Student: The target is tRNA 2-thiouridine synthesizing protein A from Hyphomicrobiales: MSQDDCRSPVPDRVLDCRGLACPLPVLRARKALAGLAAGKTLLVEATDPMAAIDLPHLARQDGHVLLHQERDGPAERPVLRFLIRRGSGAGPA

The starting design is a 67-residue minibinder: NIYYIIYMAYSKITQPFMEYLLNELDELEKKDSEEAKKKRRIIEAIIEAMIEIHKAVAAPVLAAMQQ

Modelled complex:
């Protein structure tokens, strides 16, 4: 638990949303999280700046935990990365 | 602030419909009929239009974030 405070955890699933316009990244992320077991993690990669609003809000709204958020890549087109741990309330269908 | 509230309300209203359309598109991509191809083109056009509207609704929010 405490050992992960300074490290980037290895995600259980990676979802590549680079190049997708809002709201597509948040819609794909919601679907991917609904398909994960509780406690599993999803890494979402996006280039639309609205992802920085949509994905934290999705995590709060659906009862997930945003573990890590970073910006990386070329200055002209930064990649936003969001590591989200699936909560217990939004189970698989 | 008001622009953020408008964006979030708009997104909440439109996201279930876009989810439905994207799921339909996924199912239609498995089919080879002319009817499926026509429906795919219509759904893709609707999604493209909704993305452009999302961009317009998001623009004031992005402008506020950059100032």
């Amino acid at each position: 638990m405490s050992q992960d405070d300074c490290r980037s955890p290895v995600p259980d699933r990676v979802l590549d949303c680079r190049g997708l316009a809002c709201p597509l990244p948040v819609l794909r992320a919601r679907k991917a999280l609904a398909g994960l077991a509780a406690g599993k993690t999803l890494l979402v990669e996006a280039t639309d700046p609205m992802a920085a609003i949509d994905l934290p809000h999705l995590a709060r709204q659906d009862g997930h935990v945003l573990l890590h958020q970073e910006r990386d890549g070329p200055a002209e087109r930064p990649v936003l990365r969001f590591l989200i741990r699936r909560g217990s309330g939004a189970g698989p269908a | 602030n008001i622009y953020y509230i408008i964006y979030m309300a708009y997104s909440k209203i439109t996201q279930p419909f876009m989810e439905y359309l994207l799921n339909e598109l996924d199912e239609l991509e498995k089919k080879d009929s002319e009817e499926a191809k026509k429906k795919r083109r219509i759904i893709e056009a609707i999604i493209e239009a909704m993305i452009e509207i999302h961009k317009a609704v998001a623009a004031p929010v992005l402008a506020a974030m950059q100032q």

What does the site look like?

Tutor: It is mostly helical, with hydrophobic patches around target Pro23, Leu24 and Leu27 and around target Pro49, Met50 and Ile53. Two binder helices cover them, while target Arg30, Lys31 and Asp54 offer charged partners. These structures and all effects on binding are computed, with nothing measured in an assay. Each candidate carries substitutions in the template, the best binder so far.

Student: Do Tyr7→Arg, Leu22→Met and Val61→Trp give stronger binding than the template?

Tutor: No, predicted binding is far weaker. In the template, binder Tyr7 hydrogen-bonds to target Asp54, binder Tyr7 and Val61 rest against target Met50, and binder Leu22 covers target Leu24 and Leu27. The candidate has no reliable placement, so the cause is unresolved.

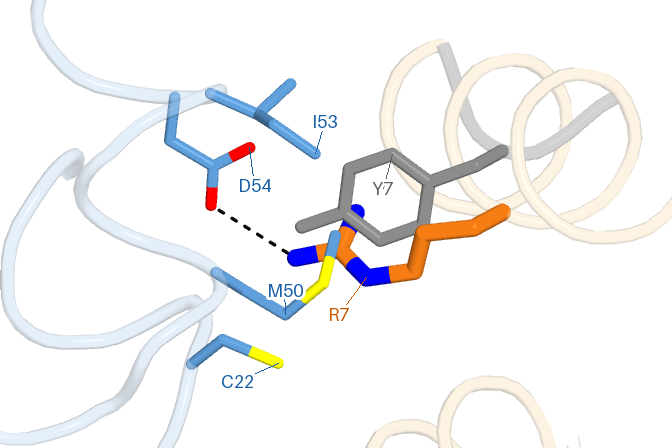
Tyr7→Arg, with the old side chain gray, the new one orange, and target Cys22, Met50, Ile53 and Asp54 blue. Here and below, any dashes link polar atoms that lie close in one sampled model; some don't hold up in repeat predictions, and the text doesn't count them.

Student: Does the candidate with Tyr3→His, Gln15→Ala and Lys30→Glu retain less affinity?

Tutor: No, it is predicted to hold more, and becomes the template. Binder Gln15 lies against target Leu27 and hydrogen-bonds to target Arg30, whereas alanine only grazes them. Binder positions 3 and 30 make no lasting contact either way. In the new template, binder Glu19 touches target Leu27 and forms a salt bridge with target Arg30. Alanine may make room for it, but no substitution is isolated.

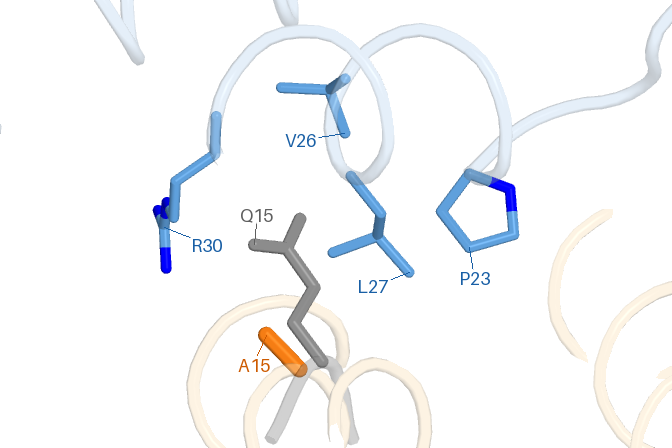
Gln15→Ala beside target Pro23, Val26, Leu27 and Arg30.

Student: Are Met18→Phe and Ala58→Val likely to hurt the interaction?

Tutor: Yes, they are expected to hurt it. Binder position 18 still meets target Pro23 and Leu27, binder position 58 still meets target Met50, and binder Tyr7 now reaches target Cys22. These contacts don't explain the decline.

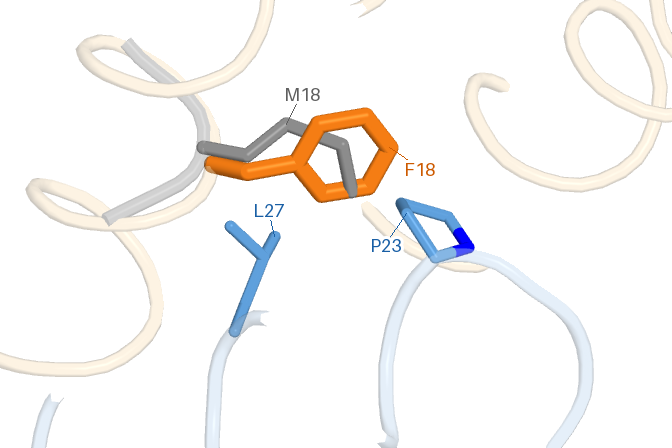
Met18→Phe beside target Pro23 and Leu27.

Student: Were the binder to carry Asp26→Asn and Val61→Met, how would it fare?

Tutor: Far worse than the template, by prediction. Neutral asparagine loses the salt bridge to target Lys31, binder position 61 shifts from target Met50 to Ile53, and binder Leu22 leaves target Leu27. Lost charge pairing and disturbed packing may both contribute.

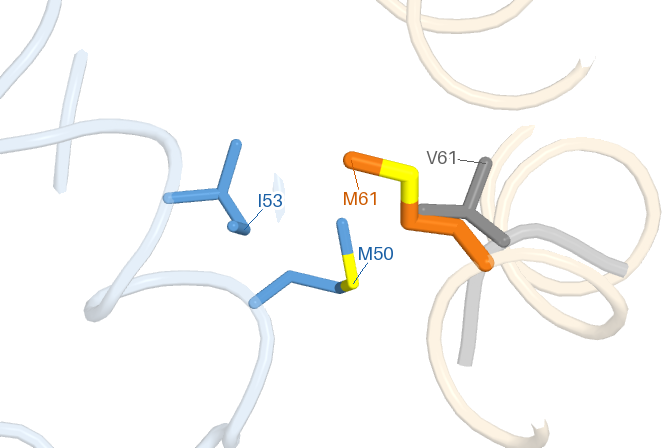
Val61→Met beside target Met50 and Ile53.

Student: What do you predict for target engagement with Tyr7→Phe and Glu19→Trp?

Tutor: Much weaker engagement is predicted. Phenylalanine lacks the hydroxyl that bonds to target Asp54, and tryptophan lacks the charge that pairs with target Arg30. Losing both polar anchors may be why no dependable complex emerges.

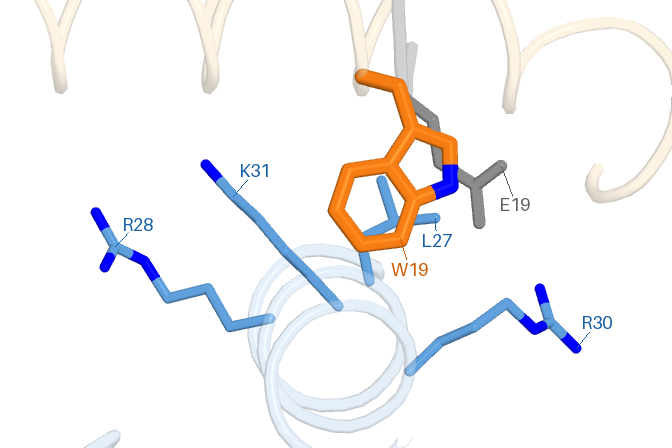
Glu19→Trp beside target Leu27, Arg28, Arg30 and Lys31.

Student: By your best estimate, do Tyr7→Asn and Leu62→Ile strengthen, weaken or preserve binding?

Tutor: They weaken it greatly, by the computed estimate. Asparagine removes the ring lying on target Met50, while isoleucine branches differently from the leucine against target Pro49 and Met50. Either could spoil the fit, but the new contacts are uncertain.

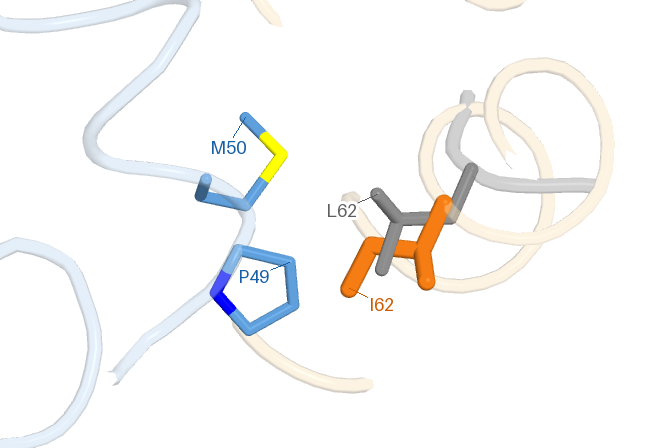
Leu62→Ile beside target Pro49 and Met50.

Student: Do Met18→Phe and Asp26→Pro bring stronger binding?

Tutor: No, modelled binding weakens sharply. Phenylalanine keeps methionine's contacts with target Pro23 and Leu27, but the salt bridge to target Lys31 disappears and binder Leu22 loses target Leu27. Proline, lacking a backbone amide hydrogen, may also distort the first helix.

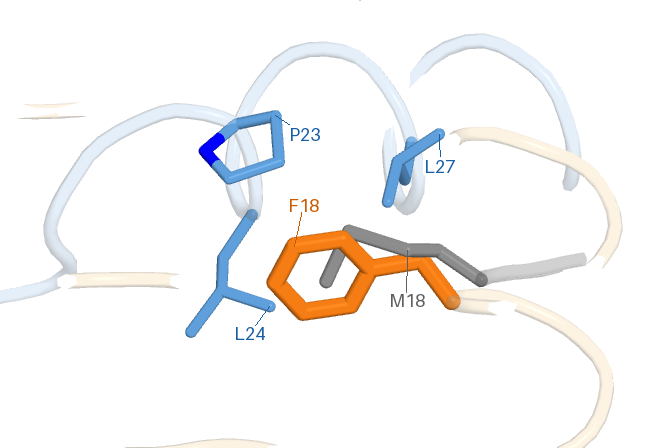
Met18→Phe beside target Pro23, Leu24 and Leu27.

Student: Does the binder retain less affinity with Met8→Ser and Asn23→Gln?

Tutor: Yes, far less is predicted. Serine scarcely reaches target His57, where methionine nestles, and the longer glutamine loses asparagine's hydrogen bond to target Lys31. A new hydrogen bond from binder Tyr4 to target His57 apparently cannot compensate.

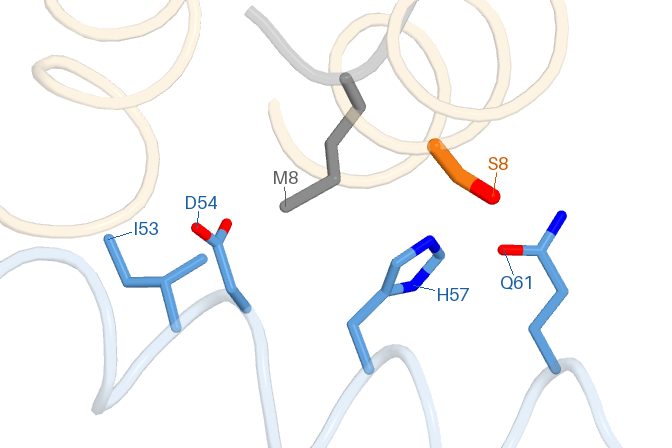
Met8→Ser beside target Ile53, Asp54, His57 and Gln61.

Student: Would Ala15→Lys and Asp26→Val hurt the interaction?

Tutor: Yes, severely, in the prediction. Lysine reaches further than alanine, settling against target Val26 and Leu27, but binder Glu19 loses its contact with that leucine. The new valine only brushes target Lys31 and cannot replace the salt bridge, a plausible part of the cost.

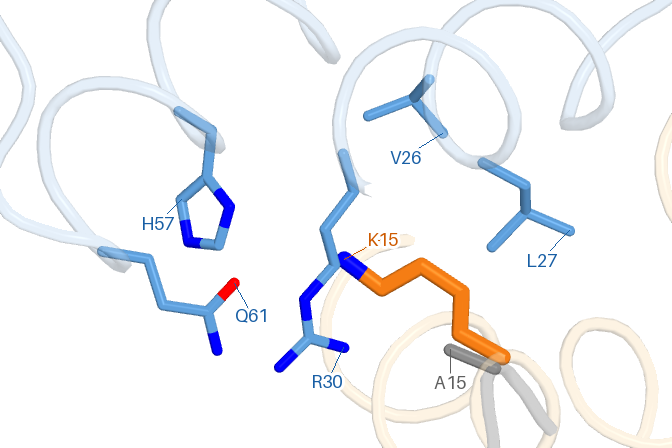
Ala15→Lys with target Val26, Leu27 and Arg30.

Student: How would a binder carrying Met18→Arg, Glu19→His and His54→Asn fare?

Tutor: It is expected to fare far worse, with no trustworthy docking. Arginine brings charge where methionine covers nonpolar target Pro23 and Leu27. Target Arg30 also loses its acidic partner, and the binder ring against target Cys22 and Pro23 is gone. Any of these could matter.

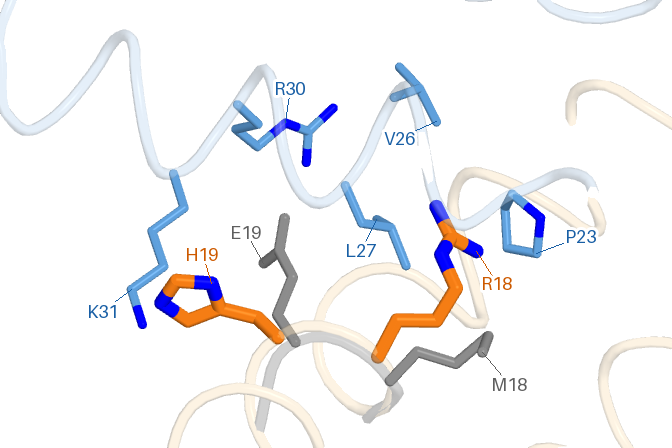
Met18→Arg and Glu19→His laid onto the template's pose, with target Pro23, Leu27 and Arg30.

Student: What follows for engagement from Tyr7→Ile, Glu19→Ala and Asn23→Phe?

Tutor: Predicted engagement is much weaker. The original side chains make polar links to target Asp54, Arg30 and Lys31, respectively. None of the nonpolar replacements can supply those, which may explain why the binder finds no clear position.

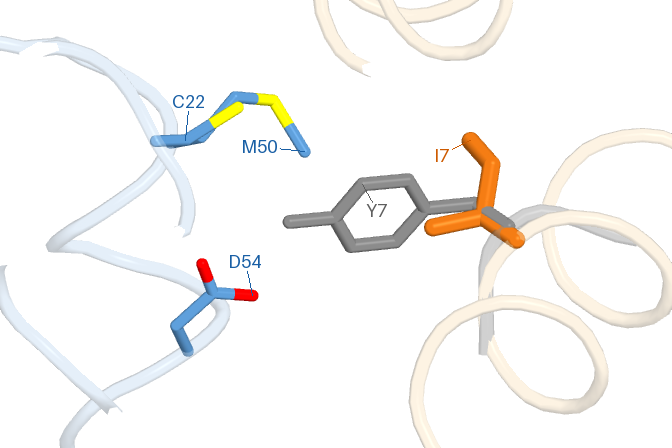
Tyr7→Ile laid onto the template's pose, with target Cys22, Met50 and Asp54.

Student: What is your estimate for Tyr7→Val, Asp26→Gln and Ala58→Asp: stronger, weaker or preserved binding?

Tutor: Far weaker, as modelled. The groups pairing with target Asp54 and Lys31 are removed, and a charge replaces the alanine against target Met50. Burying that charge could be costly, though the bound geometry is unreliable.

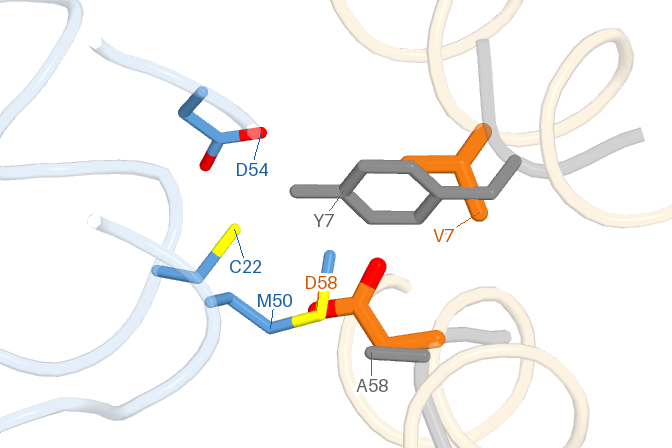
Tyr7→Val and Ala58→Asp beside target Cys22, Met50 and Asp54.

Student: Do Tyr7→Phe and Met18→Trp make binding stronger?

Tutor: No, predicted binding falls steeply. Phenylalanine keeps tyrosine's packing and adds target Cys22, but loses the hydrogen bond to target Asp54. Tryptophan adds target Leu24 to methionine's contacts, while binder Ile51 loses that leucine and binder Glu19 loses target Leu27. The bulky ring may displace its neighbours.

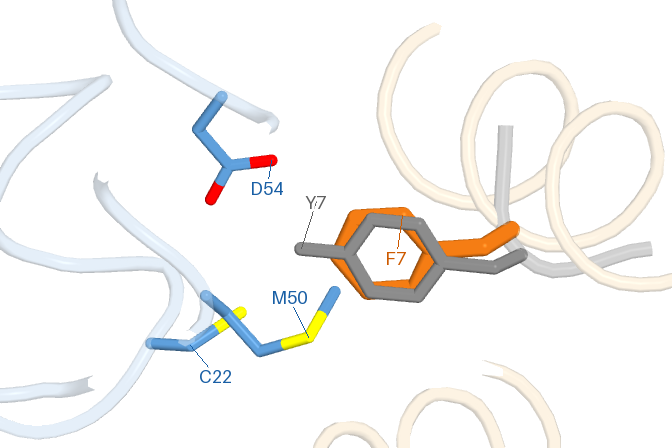
Tyr7→Phe beside target Cys22, Met50 and Asp54.

Student: Is less affinity retained with Ala15→Phe and Leu22→Lys?

Tutor: Yes, much less is expected. A large ring replaces the alanine skimming target Leu27 and Arg30, and a charge replaces the leucine covering target Leu24 and Leu27. Crowding and lost hydrophobic contact are plausible, but there is no credible arrangement to inspect.

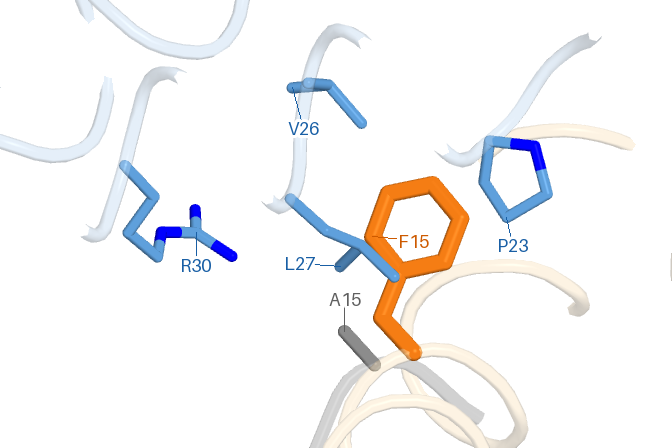
Ala15→Phe beside target Pro23, Val26, Leu27 and Arg30.

Student: Are Ile51→Val and Ala64→Glu likely to harm the interaction?

Tutor: No, they are predicted to help, and this candidate becomes the template. Valine, one carbon smaller, keeps isoleucine's contact with target Leu24. Binder position 64 has no persistent target contact before or after. The contacts don't explain the gain, and neither substitution can take sole credit.

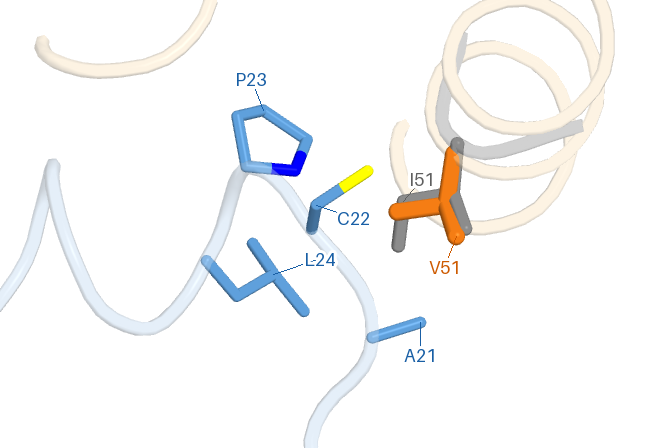
Ile51→Val beside target Ala21, Cys22, Pro23 and Leu24.

Student: With Glu19→Leu, His54→Arg and Met65→Ser, how would the binder compare with the template?

Tutor: Far worse, by prediction, and its placement is doubtful. Leucine cannot form the salt bridge to target Arg30, arginine may fit target Cys22 and Pro23 less well than histidine, and serine probably falls short of target Ile53, which methionine reaches.

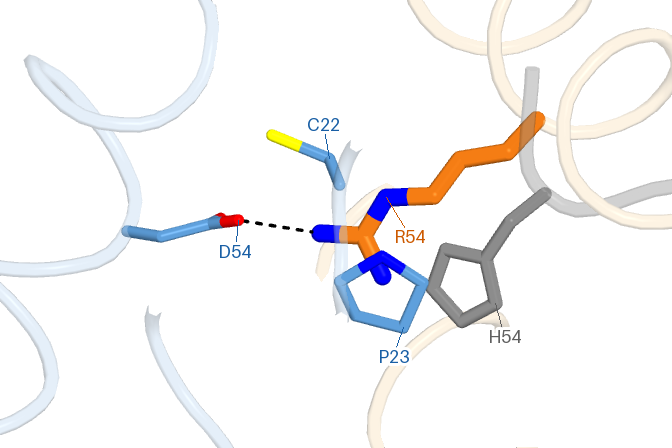
His54→Arg beside target Cys22, Pro23 and Asp54.

Student: What is the predicted consequence of Glu19→Asp and Ala58→Ile?

Tutor: Much weaker engagement is expected. Aspartate keeps the charge but may be too short for target Arg30, while isoleucine may crowd target Met50 where alanine fits. Without a well-defined complex, both remain inferences.

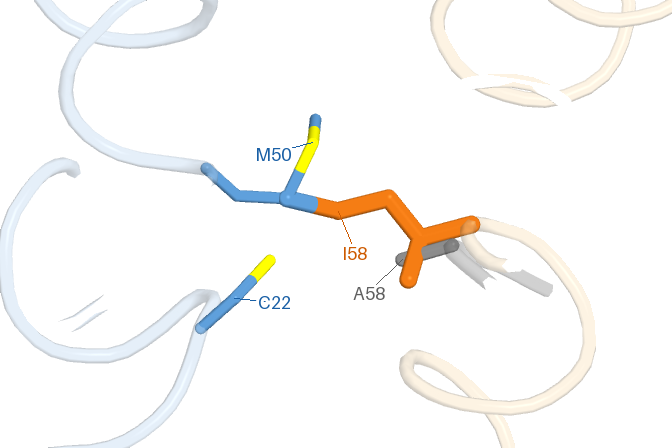
Ala58→Ile beside target Cys22 and Met50.

Student: Would you estimate that Met18→Gln and Asn23→His strengthen, weaken or preserve binding?

Tutor: They greatly weaken computed binding. Glutamine keeps target Leu27 but loses target Pro23, and histidine drops the hydrogen bond to target Lys31. A polar amide probably suits that hydrophobic patch less well than methionine.

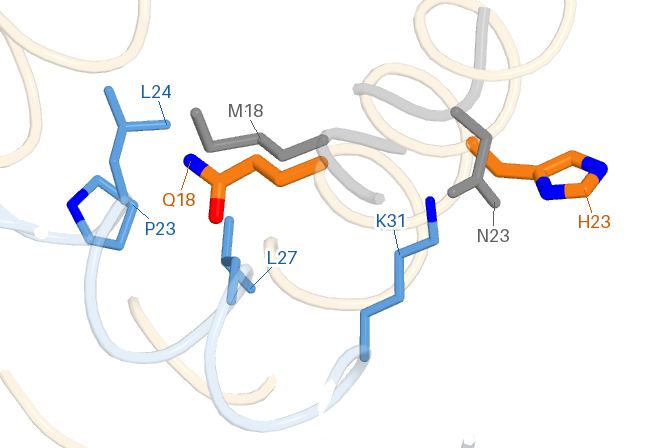
Met18→Gln and Asn23→His beside target Pro23, Leu24, Leu27 and Lys31.

Student: Do Tyr7→Asn and His54→Leu produce stronger binding?

Tutor: No, far weaker binding is predicted. The binder gives up one ring against target Met50 and Asp54 and another against target Cys22 and Pro23. The replacements may not fill those spaces, though no convincing binding mode emerges to show it.

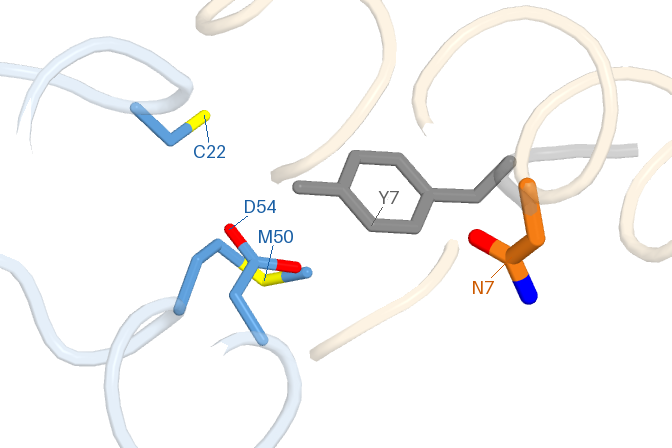
Tyr7→Asn laid onto the template's pose, with target Cys22, Met50 and Asp54.

Student: Which design is best overall?

Tutor: The one carrying Tyr3→His, Gln15→Ala, Lys30→Glu, Ile51→Val and Ala64→Glu. It is predicted to bind far better than the start, with a confidently modelled interface.

Its sequence is: NIHYIIYMAYSKITAPFMEYLLNELDELEEKDSEEAKKKRRIIEAIIEAMVEIHKAVAAPVLAEMQQ

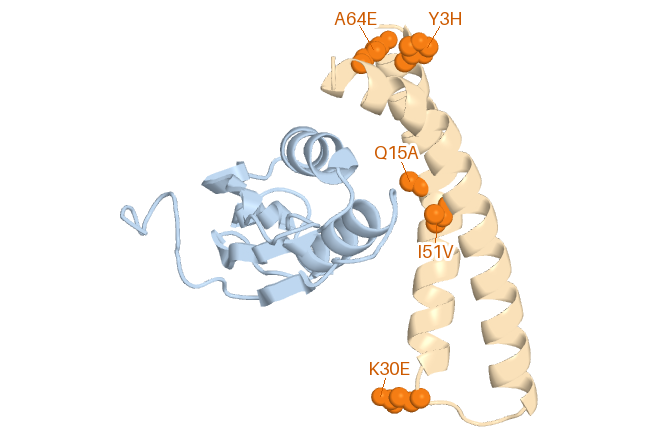
The final complex, with the target pale blue, the binder pale orange and side chains that differ from the start as orange spheres.

Student: What does this target want from a binder?

Tutor: The predictions favor closely fitted hydrophobic contacts flanked by polar anchors. On the binder's first helix, that means Tyr7, with a ring for target Met50 and a hydroxyl for target Asp54, acidic Glu19 for target Arg30, and Asn23 and acidic Asp26 for target Lys31. Nonpolar binder Met18 and Leu22 cover the patch around target Leu27, with small binder Ala15 alongside, while binder Tyr4 and Met8 meet target Ile53 and His57, respectively.

On the binder's second helix, they favor Val51 against target Leu24, the ring of binder His54 against target Cys22 and Pro23, and small binder Ala58 against target Met50. Hydrophobic binder Val61, Leu62 and Met65 cover the patch of target Pro49, Met50 and Ile53.

They disfavor removing the polar anchors, putting charged or polar groups on the hydrophobic patches, and adding bulk at binder positions 15, 18, 58 or 61, even when it adds contacts. Because every candidate combines substitutions, these preferences are inferred from recurring patterns, and no single residue's contribution is established.